# Redesigning a nanobody against a leucine-responsive regulatory protein

The target is a leucine-responsive regulatory protein from Bacteroidota: MKLDQVDLKILKLLQQNSNRTTKSLAEELQMSTTPVFERIKKLEKEGFIDSYVALLNAKKLGLRQTVFIGITLQGHTRSYLERFVKQINMFPEVVECHRITGNFDYLLKLVVEDVEAYEKFIITKLTLLPYLGSVQSYVALSKGKQTHELNLEVL

The starting binder is a 120-residue nanobody: QVQLQESGGGLVQPGGSLRLSCAASGFTFRTYPSNWVRQAPEKGLEWVSAIIDSTGTTYYKDSVKGRFTVSRDNAKNTLYLQMNSLKPEDAAQYYCAKISKRGFRYTAYRGQGTQVTVSS

In silico complex, binder last:
């Protein structure tokens, strides 16, 4: 199934604000409500819209510290990589885990309350990771840009 | 070469006690915490206890608090875990683990483990 220009405009509007009515979207698109609703359902069914979630303000919730972690592994068998990722997925502090190229095998993003909470994560959870070589911490000092918005103009 | 060697495991009855030891050798790095972790058959690794080398501050998993005591003899470079009131759910391969810290870089070391079996 191919996306047309109306589909792309719907996706653009929804990724900017999905808490608007189908009627509001239809008005902006200069269309009636029914075809807009049907297009949205098709985009959901076909997986172009993956999910709807609330984006939370971590700082207001007291989760004030982001840490990026570069990880190297001492062992790279398939079993060990699978166990490593399985263990990482059990840590609620870890919000992203990426296998990457370069000097690290994995890049993780953690969101925690503060530096003390990060130190507790290191103390109690780091040794649970199989074949861990080294861990390099990058403590985020400030956030310049963060968006979930994809650039649909390149399509 | 960094080595960690656990000992003191064995078979014990429920309610019994064991003392695990972990001898550390070959260290060229300053260590940060010393840990005990365990693995039951067909389960993942589970953190049990930690002691901070510089302060002696101890941490315990809730399910072992009051029953287990972690300690360290710095002169012998040996970590201990005193396990009292052992339960069948404590049966596992127990590993000592150490973290070295150099700035913001951490390295973890883990021994071969010692088996604790609790008969039911």
């Amino acid at each position: 199934m191919k996306l047309d220009q109306v589909d792309l405009k719907i996706l653009k509007l929804l990724q900017q604000n999905s808490n608007r009515t189908t009627k509001s979207l239809a008005e902006e698109l200069q269309m009636s409500t029914t075809p807009v609703f049907e297009r949205i359902k098709k985009l959901e069914k076909e997986g172009f819209i993956d999910s709807y979630v609330a984006l939370l303000n971590a700082k207001k919730l007291g989760l004030r510290q982001t840490v990026f972690i570069g990880i190297t592994l001492q062992g790279h068998t398939r079993s060990y990589l699978e166990r490593f990722v399985k263990q990482i997925n059990m840590f609620p502090e870890v919000v992203e885990c990426h296998r990457i190229t370069g000097n690290f095998d994995y890049l993780l993003k953690l969101v925690v309350e503060d530096v003390e909470a990060y130190e507790k994560f290191i103390i109690t959870k780091l040794t649970l990771l199989p074949y861990l070589g080294s861990v390099q911490s990058y403590v985020a000092l400030s956030k310049g840009k963060q968006t979930h918005e994809l650039n649909l103009e390149v399509l | 070469q960094v080595q960690l060697q656990e000992s003191g495991g064995g078979l014990v009855q429920p309610g019994g006690s064991l003392r695990l030891s972990c001898a550390a050798s070959g260290f060229t790095f300053r260590t940060y915490p010393s840990n005990w972790v365990r693995q039951a058959p067909e389960k993942g690794l589970e953190w049990v206890s930690a002691i901070i080398d510089s302060t002696g501050t101890t941490y315990y998993k809730d399910s072992v608090k009051g029953r287990f005591t972690v300690s360290r003899d710095n002169a012998k470079n040996t970590l201990y875990l005193q396990m009292n009131s052992l339960k069948p759910e404590d049966a596992a391969q127990y590993y000592c683990a150490k973290i070295s810290k150099r700035g913001f870089r951490y390295t973890a070391y883990r021994g071969q483990g010692t088996q604790v079996t609790v008969s039911s």

The site on the target has a largely hydrophobic helical stretch, Tyr118 to Leu128, joined through a loop containing Leu132 to a strand, Gly133 to Val139. The binder meets the helical part with all three CDR loops and several framework residues, while CDR3 also pairs with the strand through backbone hydrogen bonds. Numbering is sequential along each chain and follows no antibody scheme.

All structures and outcomes here come from computation, not measurement. Each candidate is built on and compared with the current lead, initially the starting design.

## Y59I

Binder Tyr59, in CDR2, rests against target Ile123. What happens when isoleucine takes its place?

Predicted binding is about the same, and the change is not kept. Ile59 only grazes target Ile123 and Thr124, which suggests that the ring's packing is dispensable.

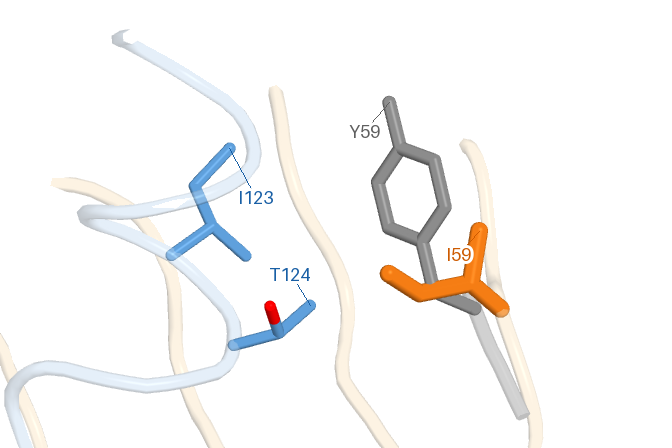
Y59I is shown with the old side chain in gray, the new one in orange, and target Ile123 and Thr124 in blue. Each close-up shows one of several predicted models, with close polar atoms joined by dashes; the discussion ignores those that don't recur across predictions.

## Y106M

In CDR3, binder Tyr106 packs against target Ile122, Leu126 and Val135, and shares a backbone hydrogen bond with Val135. How does methionine fare here?

The candidate is predicted to bind more weakly and is set aside. Met106 keeps the other contacts but loses Leu126, while binder Ala108 gains target Leu132. A slender, flexible chain probably fills the space between helix and strand less well than a ring.

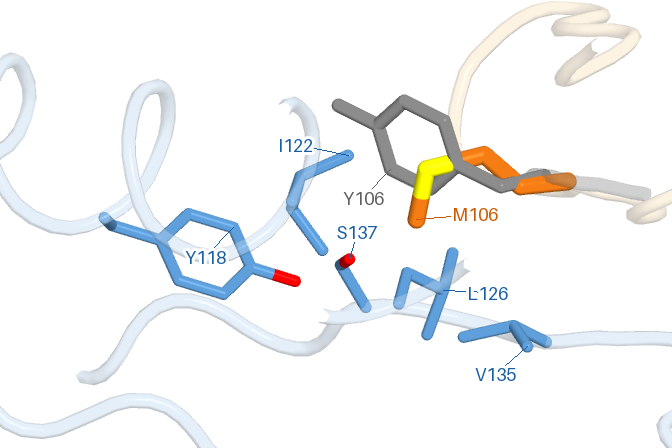
Y106M is shown among target Tyr118, Ile122, Leu126, Val135 and Ser137.

## I52V + R105K + A108V

Binder Ile52, in CDR2, contacts target Ile123. In CDR3, Arg105 hydrogen-bonds to target Ser134, and Ala108 skims Thr127, Leu132 and Gly133. What do valine, lysine and valine do in their respective places?

Predicted binding is stronger, and this candidate becomes the current lead. Val108 packs against target Leu126, Thr127 and Leu132, and binder Asn35 gains Thr127. Val52 and Lys105 make only marginal contact, and the Ser134 bond is gone. Added hydrophobic burial at 108 is a plausible cause, although no candidate isolates it.

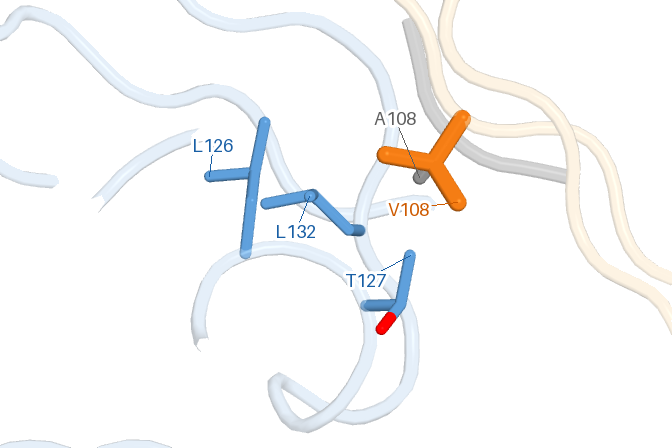
A108V is shown beside target Leu126, Thr127 and Leu132.

## Y32V + Y106W + T107L

Binder Tyr32, in CDR1, lies on target Ile122 and Ile123, Tyr106 spans Ile122, Leu126 and Val135, and Thr107, in CDR3, brushes Gly133. What follows from valine at 32, tryptophan at 106 and leucine at 107?

The calculation strongly disfavors the combination, so the current lead stands. Val32 has no lasting target contact, and Leu107 packs against target Ser134. Trp106 adds a hydrogen bond to target Ser137 but gives up Leu126. Lost helix packing may outweigh the new strand contacts, though the cost cannot be assigned to one change.

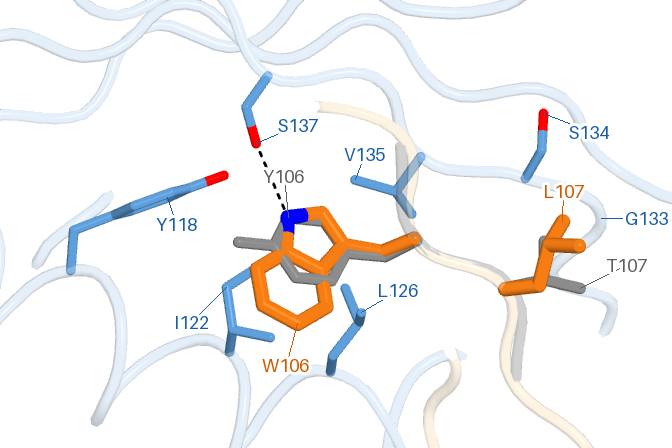
Y106W + T107L is shown with target Ile122, Leu126, Gly133, Ser134, Val135 and Ser137.

## T107R

Binder Thr107 has only a glancing contact with target Gly133. Does a long, positively charged arginine make a difference?

This candidate is predicted to bind more tightly and takes over as the current lead. Arg107 likewise only brushes Gly133, so the contacts do not explain the gain.

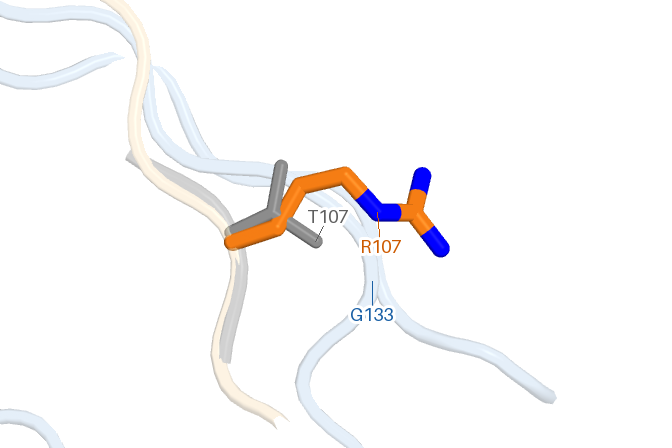
T107R is shown next to target Gly133.

## Y59L

Binder Tyr59 still leans on target Ile123. How does leucine compare?

Predicted binding is weaker, and tyrosine stays. Leu59 just reaches target Thr124. Binder Val52 and Ile99 pick up target Ile123, while binder Tyr32 loses Ile122. Since isoleucine is tolerated at 59 in the starting design, these shifts may matter more than removal of the ring.

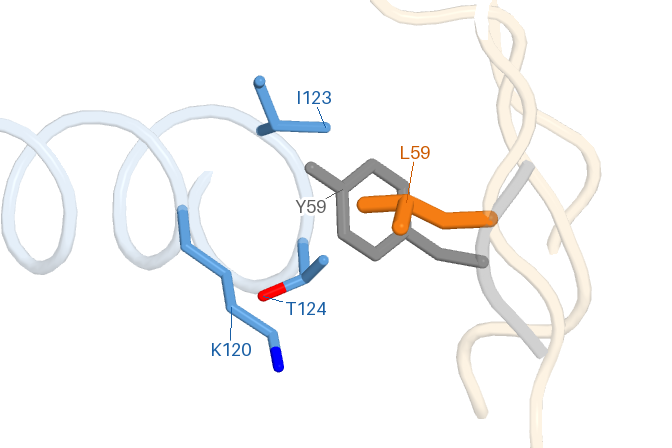
Y59L is shown near target Lys120, Ile123 and Thr124.

## P33Y

Binder Pro33, in CDR1, sits against target Ile123. What is the effect of tyrosine?

The change is predicted to stabilize the complex and joins the current lead. Tyr33 packs against target Glu119, Ile122 and Ile123 and hydrogen-bonds to Glu119. Binder Tyr32 loses Ile122, and binder Asn35 loses a hydrogen bond to the Ile123 backbone. A ring that covers more helix while offering a hydroxyl to the glutamate appears to repay those losses.

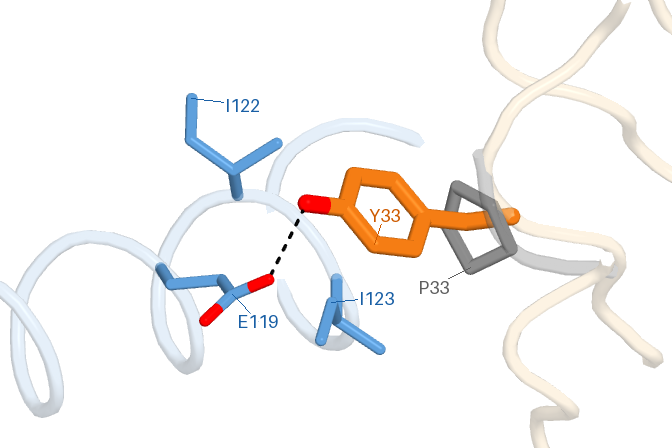
P33Y is shown against target Glu119, Ile122 and Ile123.

## K105R

Binder Lys105 lightly touches target Ser134, Val135 and Gln136. What does a return to arginine do?

Predicted binding is essentially unchanged, and lysine remains. Arg105 forms a hydrogen bond to Gln136, but such a bond may do little more than replace one with water.

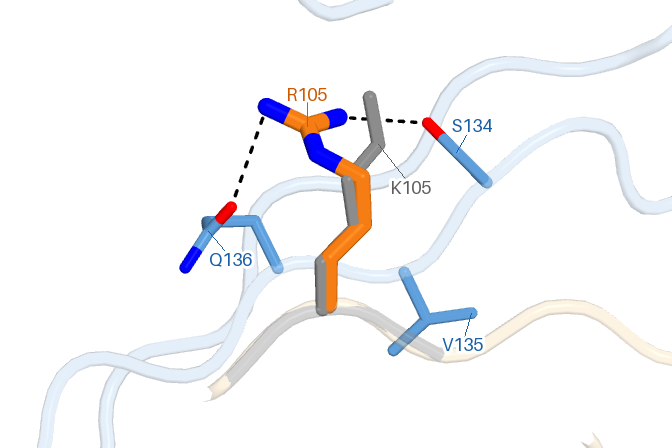
K105R is shown along target Ser134, Val135 and Gln136.

## Y59H

Binder Tyr59 meets target Ile123. What if the smaller, more polar histidine stands there?

The calculation has no clear preference, so the current lead is retained. His59 hardly reaches Ile123, again suggesting that this contact contributes little.

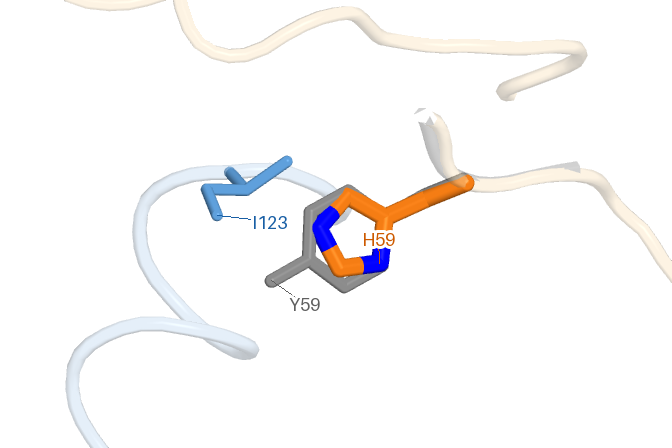
Y59H is shown beside target Ile123.

## I99W + K105W + Y106I

In CDR3, binder Ile99 packs against target Ile122, Leu126 and Thr127, Lys105 skims the strand, and Tyr106 bridges Ile122, Leu126 and Val135. How do two tryptophans and an isoleucine at 106 perform?

The candidate is predicted to bind far more weakly and is dropped. Trp99 adds target Leu132 and Trp105 lies on Ser134 and Gln136, but Ile106 misses Leu126. Binder Ala97, Arg107 and Val108 lose their packing against target Thr127, Ser134 and Leu126, respectively. Bulk at 99 may displace its neighbors while isoleucine underfills 106, but these effects are not separated.

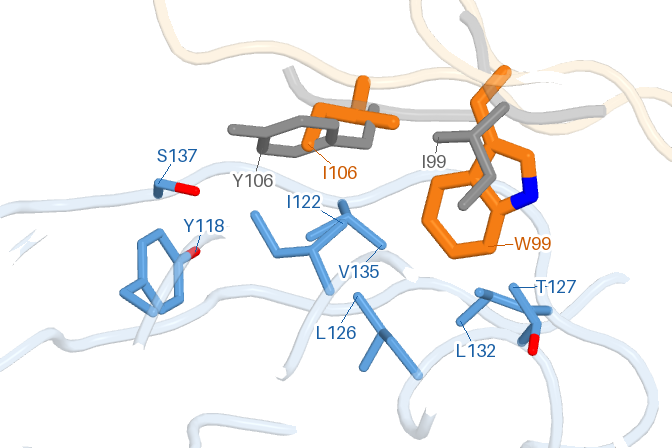
I99W + Y106I is shown with target Ile122, Leu126, Thr127, Leu132 and Val135.

## Y33R

Binder Tyr33 covers target Glu119, Ile122 and Ile123, with a hydrogen bond to the glutamate. What happens with arginine facing that acidic residue?

The change is predicted to destabilize the complex greatly and is not adopted. Arg33 forms a salt bridge with Glu119 and keeps Ile123, and binder Tyr32 also hydrogen-bonds to Glu119. However, Arg33 leaves Ile122, binder Tyr59 loses target Ile123, and binder Ile99 loses target Leu126. The charge pair probably cannot repay both the disturbed packing and the cost of stripping water from arginine beside a hydrophobic patch.

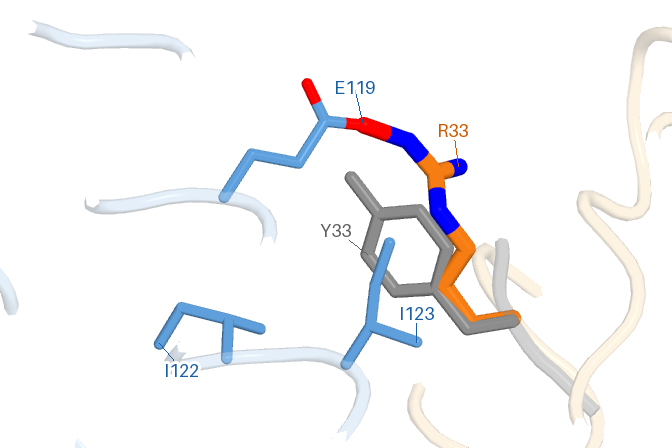
Y33R is shown with target Glu119, Ile122 and Ile123.

## F104T

Binder Phe104, in CDR3, lies over target Ser137 and Val139 and pairs with the Ser137 backbone. How does a small, polar threonine compare?

Predicted binding holds about level, and phenylalanine stays. Thr104 keeps the backbone pairing and trades the packing for hydrogen bonds to target Gln136, apparently an even exchange.

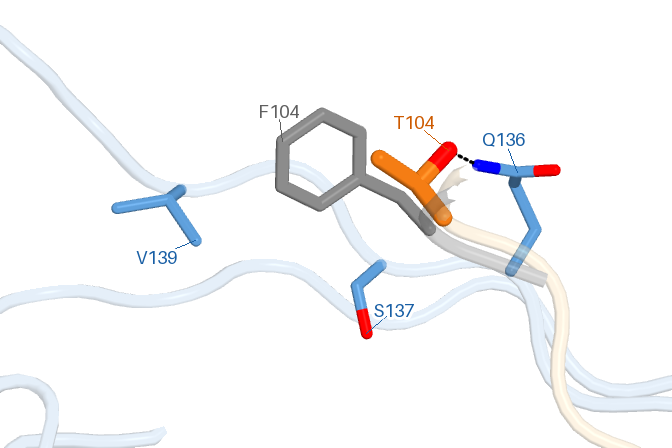
F104T is shown by target Gln136, Ser137 and Val139.

## Y33A + I99V + K105R

Binder Tyr33 engages target Glu119, Ile122 and Ile123, Ile99 contacts Ile122, Leu126 and Thr127, and Lys105 grazes the strand. What comes of alanine, valine and arginine at these positions?

The candidate is neither favored nor disfavored by the calculation, and the current lead carries on. Ala33 retains only Ile123, Val99 and Arg105 make faint contact, and binder Tyr106 loses target Leu126. Meanwhile, binder Tyr32 packs against target Ile123, binder Asn35 hydrogen-bonds to its backbone, and binder Tyr59 reaches target Lys120. Smaller side chains may let these neighbors settle in and compensate.

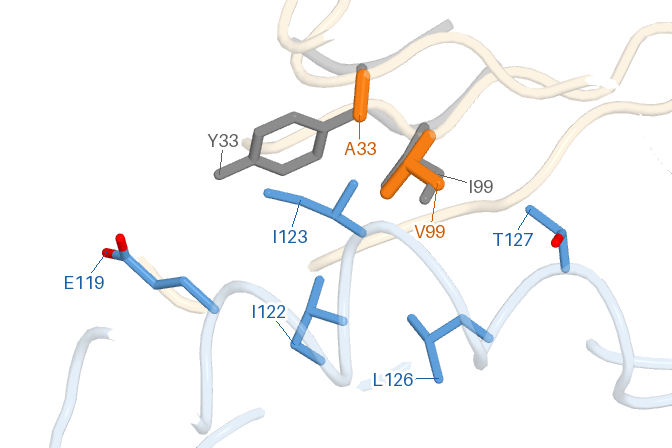
Y33A + I99V is shown with target Glu119, Ile122, Ile123, Leu126 and Thr127.

## Y33W + F104Y + Y106T

Binder Tyr33 lies on target Glu119, Ile122 and Ile123, Phe104 on Ser137 and Val139, and Tyr106 on Ile122, Leu126 and Val135. What if they become tryptophan, tyrosine and threonine?

Predicted binding is much weaker, and none of the changes is kept. Trp33 holds only Ile123, Tyr104 only its backbone bond, and Thr106 only its contacts with Val135. Binder Tyr59 and Ile99 also lose target Ile123 and Leu126, respectively. Reduced coverage of the helix is the likely cause, with each change's share uncertain.

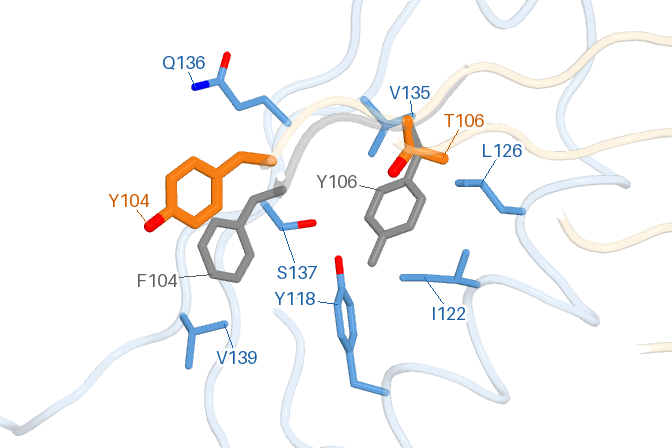
F104Y + Y106T is shown with target Ile122, Leu126, Val135, Ser137 and Val139.

## F104Y

Binder Phe104 contacts target Ser137 and Val139. What does adding a hydroxyl to its ring do on its own?

The candidate is predicted to bind about as tightly as the current lead, which stays. Tyr104 preserves both the packing and the backbone bond. This points to positions 33 and 106 as likelier sources of the preceding candidate's loss.

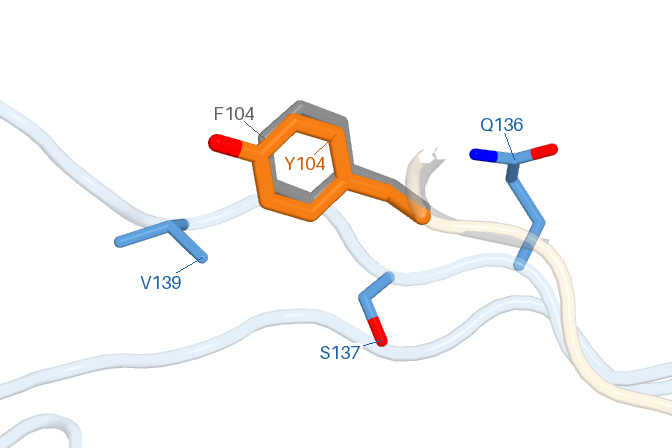
F104Y is shown alongside target Gln136, Ser137 and Val139.

## F104I + Y106L + V108Q

Binder Phe104 pairs with target Ser137 and touches Val139, Tyr106 spans Ile122, Leu126 and Val135, and Val108 sits against Leu126, Thr127 and Leu132. How do isoleucine, leucine and glutamine fare there?

Together they are heavily disfavored by the calculation and are discarded. Ile104 packs against target Gln136 without the Ser137 backbone bond. Leu106 keeps its backbone bond but packs only against Ile122, and Gln108 retains only Thr127. Binder Lys105 gains Gln136, while binder Ala97 and Ile99 lose Thr127 and Leu126, respectively. Poorer strand pairing and thinner hydrophobic packing probably both contribute.

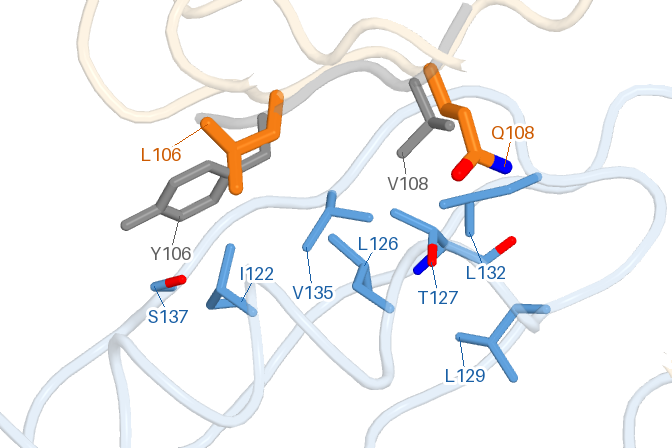
Y106L + V108Q is shown among target Ile122, Leu126, Thr127, Leu132 and Val135.

## The resulting design and what the target wants

The best design overall carries P33Y + I52V + R105K + T107R + A108V: QVQLQESGGGLVQPGGSLRLSCAASGFTFRTYYSNWVRQAPEKGLEWVSAIVDSTGTTYYKDSVKGRFTVSRDNAKNTLYLQMNSLKPEDAAQYYCAKISKRGFKYRVYRGQGTQVTVSS

Its predicted binding is far stronger than that of the starting design, and its interface is modelled with confidence.

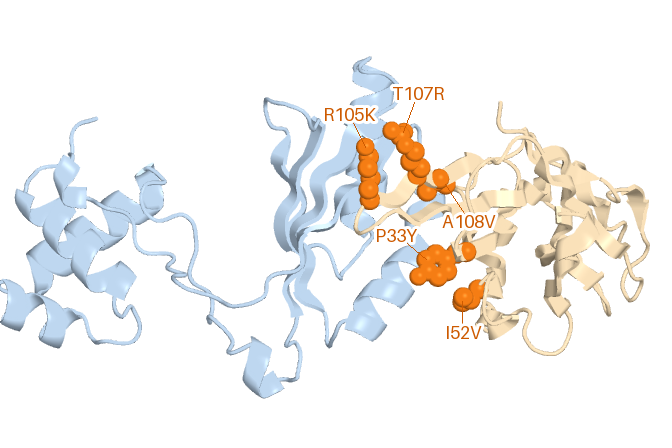
The whole final complex is shown with the target in pale blue, the binder in pale orange, and side chains that differ from the start as orange spheres.

The predictions favor broad hydrophobic coverage of target Ile122, Ile123 and Leu126, combined with backbone pairing to Val135 and Ser137. Binder Tyr106 links the two surfaces, and every candidate replacing it is disfavored, although only methionine is tested alone. Around it, the favored design has medium-sized hydrophobic side chains, Ile99 and Val108. Binder Asn35 and Ala97 meet target Thr127, and framework Leu45 and Trp47 cover target Leu128.

At binder position 33, the predictions favor tyrosine, which combines helix packing with a hydrogen bond to target Glu119, though alanine is tolerated in one combination. Arginine is favored over threonine at 107 and rests on target Ser134 in the final model, but the reason for its advantage is unclear. Other binder positions are more permissive: 104 accepts phenylalanine, tyrosine or threonine with the backbone pairing intact, 105 accepts lysine or arginine, and 59 accepts tyrosine, isoleucine or histidine.

The calculations argue against arginine at 33, leucine at 59 and replacing Tyr106. More generally, they disfavor giving up packing on the helix, even for a new hydrogen bond or salt bridge, unless neighboring residues restore the coverage.